Biochemist: The target is a bacterial acylphosphatase: MAVSPVPTLHFHVVGLVQGVWFRGWTRETARALGLVGWVRNMPDGSVAGQAQAPNDSEQGASEQGDTEQGRAALERFRQELQAGPPSARVDLVDAGYIDIPECFDGFTIRY

The starting binder is an antibody Fv with a heavy and a light chain: VH: QVQLVQSGAEVKKPGASVKVSCKASGYTFTSYVIHWVRQAPGQGLEWMGYIAPLFGITKYNEKFRGKATMTSDTSASTAYMELSSLRSDDTAVYYCARLDDLNETLIYWGQGTTVTVSS VL: DIVMTQSPSTLSASVGDRVTITCKASQDIERELAWYQQKPGKAPKLLISDATTLQSGVPSRFSGSGSGTEFTLTISSLQPDDFATYFCQQNYSEPLTFGQGTKLEIK

Here is the predicted structure of the unmutated complex.
Amino acid sequence: MAVSPVPTLHFHVVGLVQGVWFRGWTRETARALGLVGWVRNMPDGSVAGQAQAPNDSEQGASEQGDTEQGRAALERFRQELQAGPPSARVDLVDAGYIDIPECFDGFTIRY
Amino acid sequence: QVQLVQSGAEVKKPGASVKVSCKASGYTFTSYVIHWVRQAPGQGLEWMGYIAPLFGITKYNEKFRGKATMTSDTSASTAYMELSSLRSDDTAVYYCARLDDLNETLIYWGQGTTVTVSS
Amino acid sequence: DIVMTQSPSTLSASVGDRVTITCKASQDIERELAWYQQKPGKAPKLLISDATTLQSGVPSRFSGSGSGTEFTLTISSLQPDDFATYFCQQNYSEPLTFGQGTKLEIK
Repeated sequence: MAVSPVPTLHFHVVGLVQGVWFRGWTRETARALGLVGWVRNMPDGSVAGQAQAPNDSEQGASEQGDTEQGRAALERFRQELQAGPPSARVDLVDAGYIDIPECFDGFTIRY
Repeated sequence: QVQLVQSGAEVKKPGASVKVSCKASGYTFTSYVIHWVRQAPGQGLEWMGYIAPLFGITKYNEKFRGKATMTSDTSASTAYMELSSLRSDDTAVYYCARLDDLNETLIYWGQGTTVTVSS
Repeated sequence: DIVMTQSPSTLSASVGDRVTITCKASQDIERELAWYQQKPGKAPKLLISDATTLQSGVPSRFSGSGSGTEFTLTISSLQPDDFATYFCQQNYSEPLTFGQGTKLEIK
């Protein structure tokens, strides 16, 4: 079955965001919203990743990921990134939506 | 303290459906995902998927796609799992479970709901 | 899917014995591994999270070790209450998967 492009939040977080549990916090926050994707530390000291709403139906996954509920979950996640964990200082969240032909399995930390 | 209380045992004929409930208490229902896990007689545990109640986000293990439908009612702090077109190999105990805050491990389990499918 | 393989499938032991159960993951799962105890008719009970962290209320005779692909549950001195089935479970990637179980029986 061909994979339809999936709305994906691409995010880039600048600030004091490495060494402060940011990646672990990001994974926990995303999972609590039911989101899938990934997060990693970038060489320049920032944190980047991608998030998707899986919102699978019993008939198929593709169109459920582009729903009002999925968008709401992704927007809440975007809002949470502005705060970050208590020990972080978030200076900038540069985030936007792209469509990619990939569905992630869970939410993982990449290296 | 966190509690998950499931609906009682069900006996069904092949072709029927069943809806299992999981009532949560002791925490903010919309802040945590509810997972569903099944255990066939004498068998191991299988993860079926989850529902994240805040926005109704679901994810299914592909094995159970088309068999299980997960929903929730946030006003009742209750998650549901409906099984359709029951067959004898759907006979199992079905558990709901929730993660621990700190280590993302299934620590809170419902007591299980036995679904028996027989002709 | 990440396959979790437990060994042995059945283990016979006496009270006071030291027992070891092994769980192998088909890929590196870091430390995202839990151990559960299950008695007949009951839900699984979490013993150990993150490969080594003992849950509150779990006796100190239980311990976990390992990372990556190989993990071990050890019971240092077996007690009558420990005869049960034990499962490992990875939460690194979806679908979440369990080992097939190890039944610990009285000799």

Where do they meet?

Structural biologist: With each chain numbered sequentially, heavy Phe55 and Ile57 in CDR-H2 lie against a patch around target Leu33, Gly34 and Ala73. Salt bridges join heavy Lys59 to target Asp105, heavy Glu104 to target Arg31, and light Glu32 to target Arg27. Every structure and outcome here is computed, and none comes from an experiment.

Biochemist: Does serine in place of heavy Ile57 raise predicted binding?

Structural biologist: It doesn't; it lowers predicted binding. The isoleucine rests against target Gly34, Pro54, Asn55, Gln69 and Ala73. The variant has no reliable pose, but a small, polar serine probably leaves that surface uncovered.

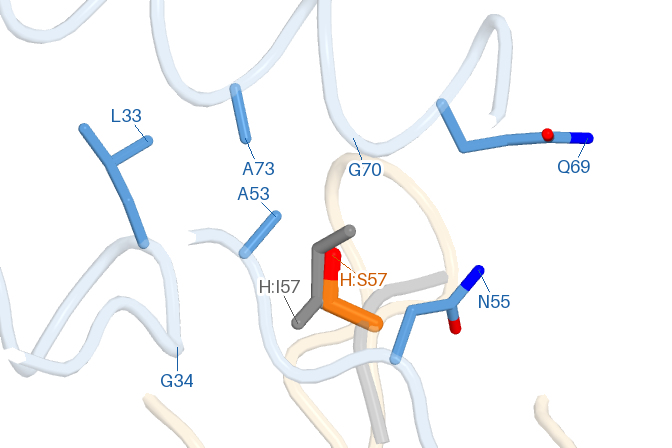
Serine (orange) in place of heavy Ile57 (gray), overlaid on the earlier pose, with target Gly34, Gln69 and Ala73 (blue). Only one of the repeated predictions is pictured each time, with dashes for its possible hydrogen bonds; the text follows the consensus of the predictions, so the two can differ.

Biochemist: Is the design with leucine in place of heavy Phe55 predicted to bind less well than the start?

Structural biologist: Yes, less well, as modelled. The ring touches target Leu33, Ala72, Ala73 and Arg76. Leucine's placement is uncertain; although hydrophobic, it may lack the breadth to span these helical residues.

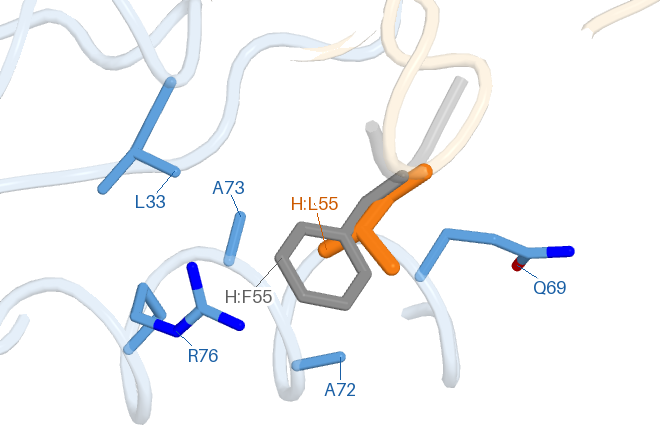
Leucine in place of heavy Phe55, overlaid near target Leu33, Ala72 and Arg76.

Biochemist: Does glutamate in place of heavy Val33 strengthen or weaken the modelled complex?

Structural biologist: It greatly strengthens the modelled complex and is carried forward. This CDR-H1 position trades contact with target Ala32 for packing against Arg31, whose positive charge may suit glutamate, though no salt bridge appears. Heavy Asn103 also gains hydrogen bonds with target Glu28 and Arg31, while some framework contacts with target Ser57 and Glu58 disappear.

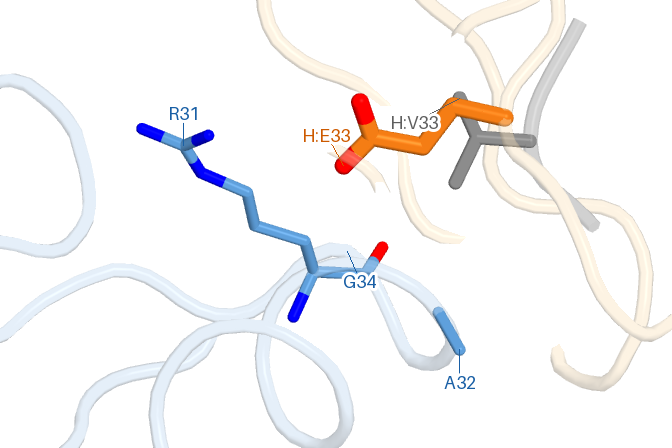
Glutamate in place of heavy Val33, with target Arg31, Ala32 and Gly34.

Biochemist: With asparagine in place of heavy Glu33, is the binder expected to attach better than before?

Structural biologist: No, it is predicted to attach far less well. Asparagine may fail to reproduce glutamate's fit against target Arg31, but without a dependable structure the cause stays open.

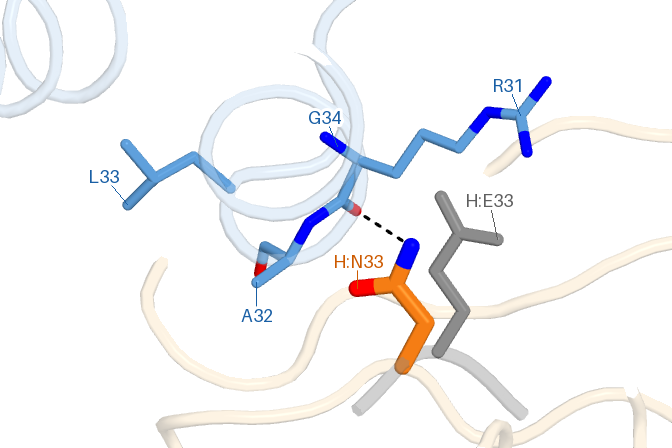
Asparagine in place of heavy Glu33, with target Arg31 and Ala32.

Biochemist: Say whether computed binding rises with isoleucine in place of heavy Phe55 and leucine in place of both heavy Ile57 and Lys59.

Structural biologist: It doesn't; predicted binding falls steeply. The first two originals share target Ala73, while the lysine reaches target Pro54, Phe104 and Asp105. The new contacts are unclear and no single mutation can be blamed, but hydrophobicity alone seems insufficient in CDR-H2.

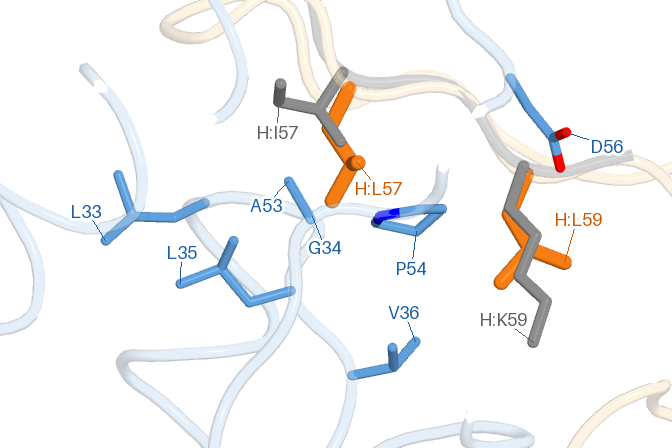
Leucines in place of heavy Ile57 and Lys59, overlaid near target Gly34 and Pro54.

Biochemist: Take asparagine in place of heavy Glu33, serine in place of heavy Ile57 and threonine in place of heavy Asn103. Is that predicted to bind less well than the best design so far?

Structural biologist: Yes, far less well in the prediction, with no settled pose. The first two mutations each hurt alone. The third, in CDR-H3, may disturb hydrogen bonds with target Glu28 and Arg31, but its share is unknown.

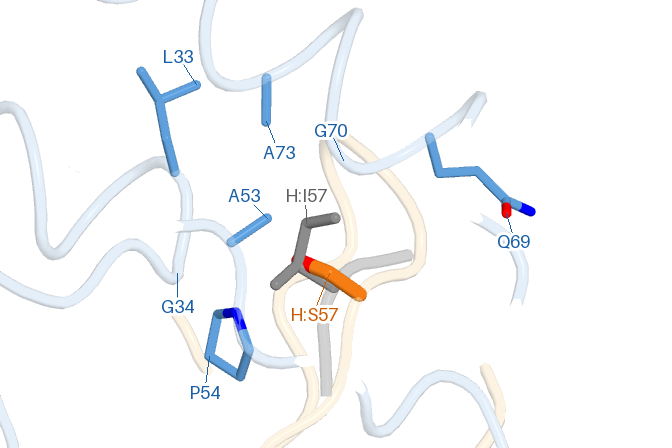
Serine in place of heavy Ile57, overlaid near target Gly34, Pro54 and Ala73.

Biochemist: Is aspartate in place of heavy Gly56 expected to strengthen or weaken the complex?

Structural biologist: It sharply weakens the computed complex. Contacts don't explain this, since the glycine has no consistent partner. Sitting between heavy Phe55 and Ile57, it may permit a backbone turn that positions both.

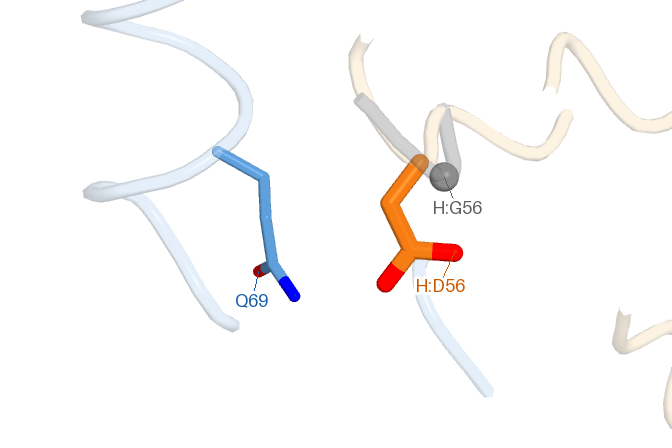
Aspartate in place of heavy Gly56, overlaid near target Gln69.

Biochemist: Is modelled attachment better with lysine in place of heavy Phe55, tryptophan in place of heavy Lys59 and histidine in place of light Tyr92?

Structural biologist: No, it is expected to be much poorer, and the geometry is unresolved. Lysine would bring positive charge near target Arg76, and tryptophan cannot keep the salt bridge to target Asp105. The tyrosine only grazes target Thr108, but any of the three could contribute.

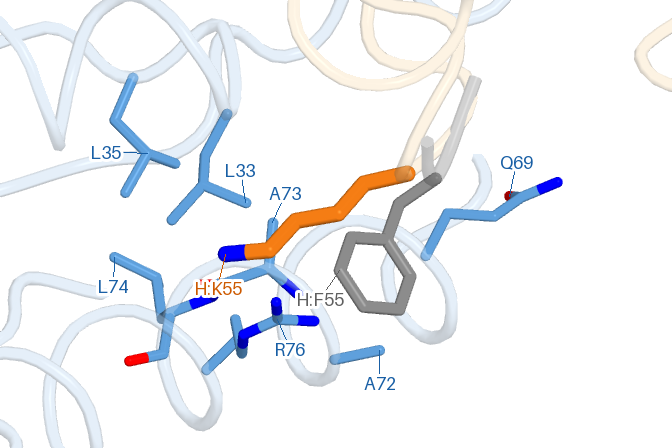
Lysine in place of heavy Phe55, overlaid near target Leu33, Ala73 and Arg76.

Biochemist: Does proline in place of heavy Ser31 raise computed binding?

Structural biologist: It doesn't; it lowers predicted binding greatly. The serine's faint contact with target Ala32 hardly accounts for that. Proline restricts the backbone and lacks an amide hydrogen, so it may distort CDR-H1.

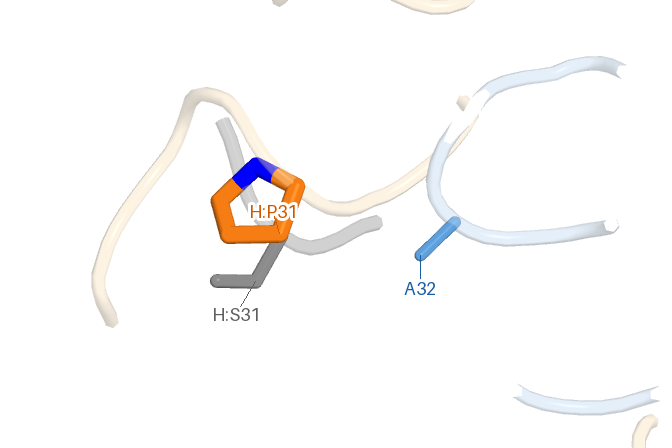
Proline in place of heavy Ser31, overlaid near target Ala32.

Biochemist: Is a design expected to bind less well with serine in place of heavy Thr30, histidine in place of heavy Tyr50 and tyrosine in place of heavy Asn103?

Structural biologist: Yes, much less well, as modelled. Heavy Thr30 merely brushes target Ala32, whereas heavy Tyr50 and Asn103 hydrogen-bond to the backbone of target Gly34 and Glu28, respectively. Such bonds need precise reach, which the replacements may lack, though their positions and separate effects are unknown.

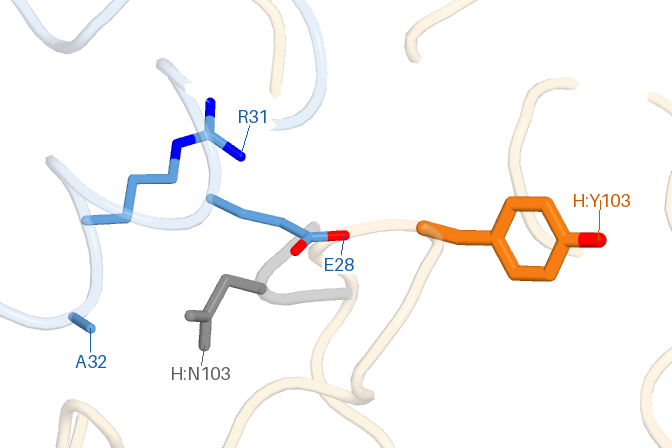
Tyrosine in place of heavy Asn103, overlaid near target Glu28 and Arg31.

Biochemist: Does asparagine in place of light Glu94 strengthen or weaken the computed complex?

Structural biologist: Neither, by prediction, so glutamate stays. This CDR-L3 position keeps its backbone hydrogen bond and packing with target Asp105 but loses Gly106. Heavy Lys59 lets go of target Phe104 and Asp105, while heavy Thr58 and Arg65 gain hydrogen bonds to target Gln64 and Asp56, respectively. The changes may cancel.

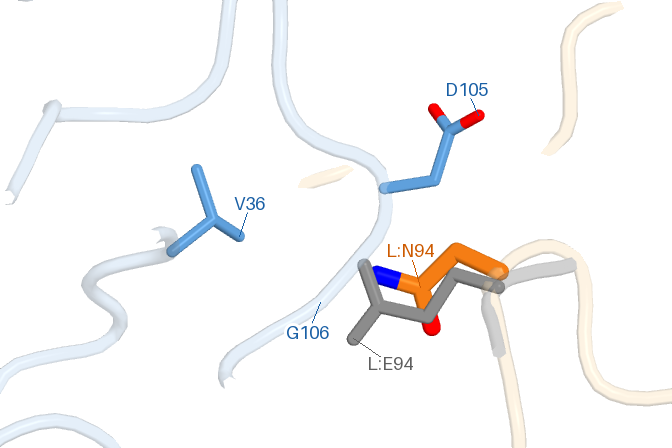
Asparagine in place of light Glu94, with target Asp105 and Gly106.

Biochemist: With valine in place of heavy Lys59, is the binder expected to attach better?

Structural biologist: No, predicted attachment is far weaker, with no trustworthy pose. Lysine lies against target Pro54, bonds to the Phe104 backbone and pairs with Asp105. The previous design loses those last two contacts at no net cost, so valine may instead lack the reach or charge this acidic neighbourhood favors.

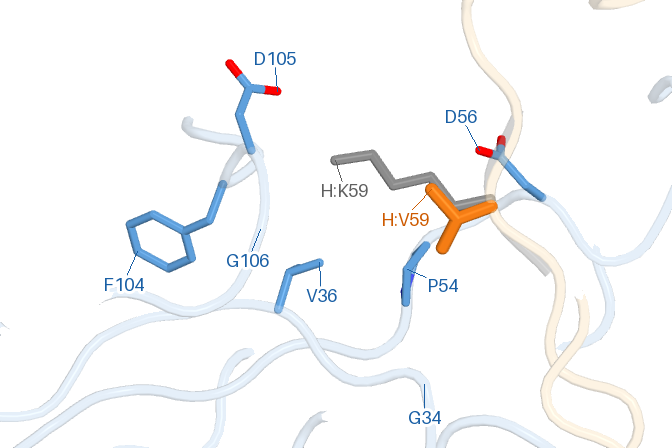
Valine in place of heavy Lys59, overlaid near target Pro54, Asp56 and Asp105.

Biochemist: Say whether modelled binding rises with serine in place of heavy Glu33 and tryptophan in place of both heavy Thr58 and light Glu94.

Structural biologist: It does in the prediction, making this the best design so far, with all three carried forward. Serine exchanges packing on target Arg31 for a hydrogen bond to its backbone. Where threonine bonds to the target Asp56 backbone, heavy Trp58 leans on target Gln64 and bonds to it through its own backbone. Light Trp94 keeps contact with target Asp105 and Gly106, minus the Gly106 hydrogen bond.

Heavy Ala52 loses its packing on target Leu33, and heavy Lys59 again releases target Phe104 and Asp105. Broader packing and less negative charge near Asp105 may outweigh that, but no mutation earns the credit alone.

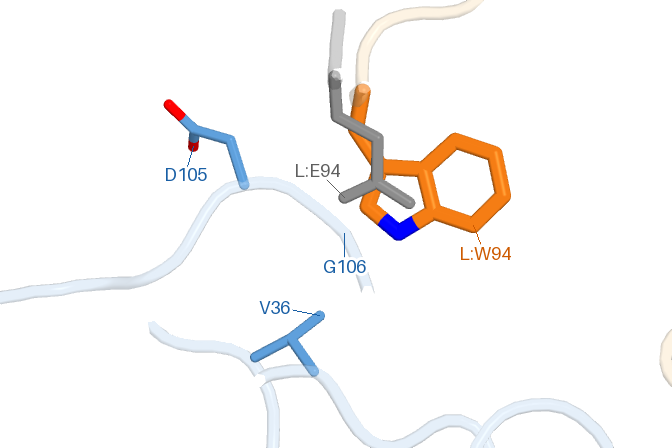
Tryptophan in place of light Glu94, with target Val36, Asp105 and Gly106.

Biochemist: Take phenylalanine in place of heavy Tyr50, aspartate in place of heavy Asn103 and leucine in place of heavy Glu104. Is that predicted to bind less well than the best design so far?

Structural biologist: Yes, its computed binding is far weaker. No clear pose emerges, but each mutation has a plausible cost. Phenylalanine lacks the hydroxyl for bonding to target Gly34, aspartate brings negative charge beside target Glu28, and leucine cannot form the salt bridge that heavy Glu104 now makes with target Arg27.

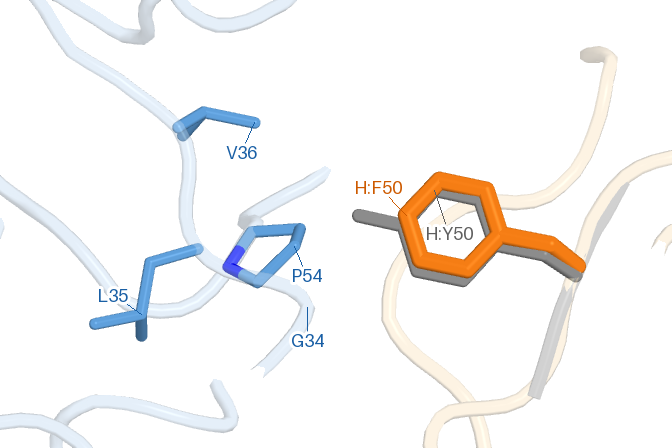
Phenylalanine in place of heavy Tyr50, overlaid near target Gly34 and Val36.

Biochemist: Do methionine in place of heavy Ala52, threonine in place of heavy Trp58 and aspartate in place of heavy Glu104 strengthen or weaken the modelled complex?

Structural biologist: Together they greatly weaken the predicted complex. Methionine may crowd target Ala32, Leu33 and Gly34, which alanine just skims. Threonine gives up the ring against target Gln64, and aspartate may fall short of target Arg27. With the pose uncertain, these remain inferences.

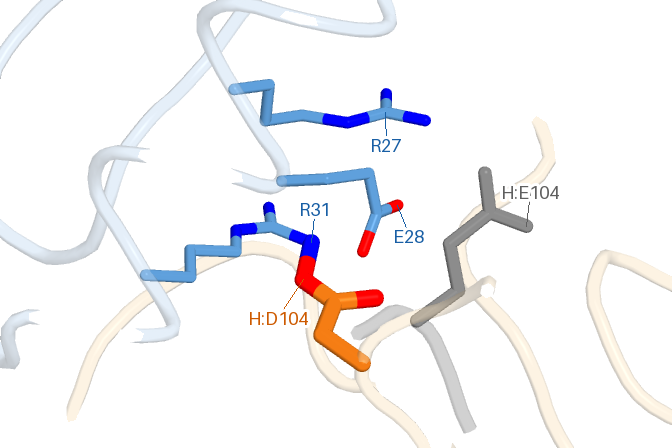
Aspartate in place of heavy Glu104, with target Arg27, Glu28 and Arg31.

Biochemist: Is predicted attachment better with tyrosine in place of heavy Ile57?

Structural biologist: No, it is modelled as far worse. The ring cannot be placed reliably and may be too large for isoleucine's niche among target Gly34, Pro54, Gln69 and Ala73. Serine also loses here, suggesting a close fit.

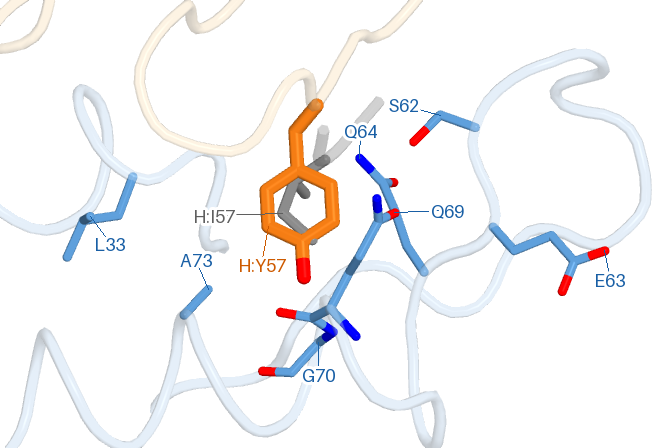
Tyrosine in place of heavy Ile57, with target Gln64, Gln69 and Ala73.

Biochemist: Does glycine in place of light Ser93 raise computed binding?

Structural biologist: It doesn't; predicted binding is about level, and serine stays. Either residue only brushes target Asp105, so this side chain probably contributes little.

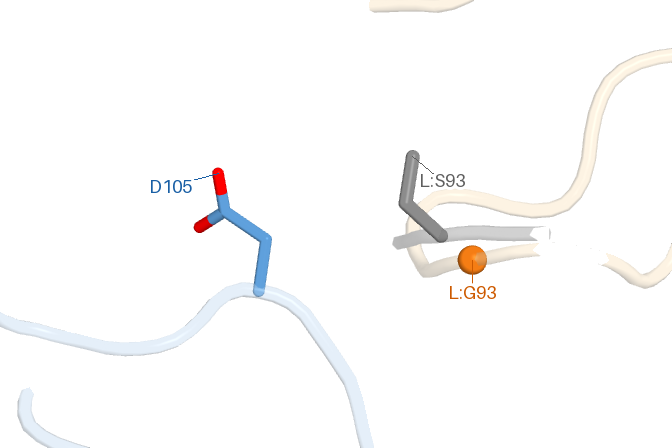
Glycine in place of light Ser93, with target Asp105.

Biochemist: Is a design expected to bind less well with isoleucine in place of heavy Leu54, tryptophan in place of heavy Ile57 and histidine in place of light Glu32?

Structural biologist: Yes, far less well by prediction, without a firm pose. The leucine scarcely meets target Leu33 and Arg76. Tryptophan may overfill the niche by target Ala73, and histidine would forfeit the CDR-L1 salt bridge to target Arg27, but the effects cannot be separated.

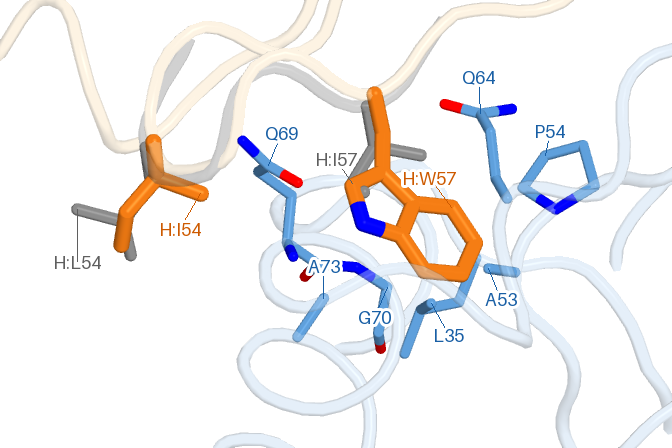
Tryptophan in place of heavy Ile57 and isoleucine in place of heavy Leu54, overlaid near target Pro54, Gln69 and Ala73.

Biochemist: Which design is best overall?

Structural biologist: The one carrying heavy Ser33, heavy Trp58 and light Trp94. Its predicted binding is far better than the start's, with moderate confidence in the interface: VH: QVQLVQSGAEVKKPGASVKVSCKASGYTFTSYSIHWVRQAPGQGLEWMGYIAPLFGIWKYNEKFRGKATMTSDTSASTAYMELSSLRSDDTAVYYCARLDDLNETLIYWGQGTTVTVSS VL: DIVMTQSPSTLSASVGDRVTITCKASQDIERELAWYQQKPGKAPKLLISDATTLQSGVPSRFSGSGSGTEFTLTISSLQPDDFATYFCQQNYSWPLTFGQGTKLEIK

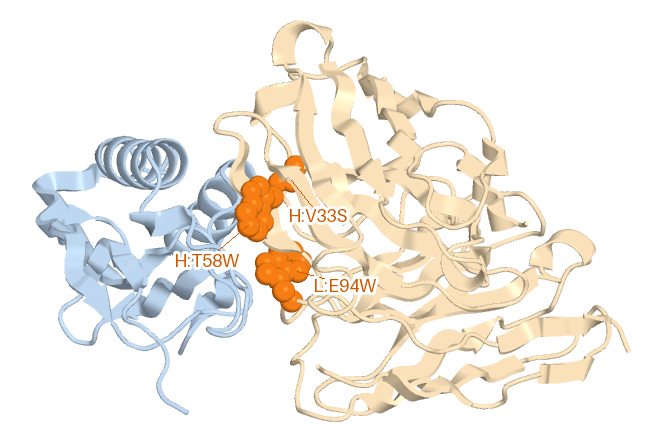
The final complex, target pale blue and binder pale orange, with side chains that differ from the start as orange spheres.

Biochemist: What does this target want from a binder?

Structural biologist: The predictions favor a closely fitted CDR-H2: aromatic heavy Phe55 over target Leu33 and Ala73, flexible heavy Gly56, medium-sized hydrophobic heavy Ile57, and long, positive heavy Lys59, which ends up paired with target Asp56. At heavy position 33 they favor engaging target Arg31, with glutamate, or with serine alongside tryptophans at heavy 58 and light 94.

On evidence from combined mutations only, they also favor hydrogen-bond donors at heavy Tyr50 and Asn103, and acidic heavy Glu104 and light Glu32 facing target Arg27. In the heavy chain, they argue against proline at 31, asparagine at 33, leucine at 55, aspartate at 56, serine or bulky rings at 57, and valine at 59.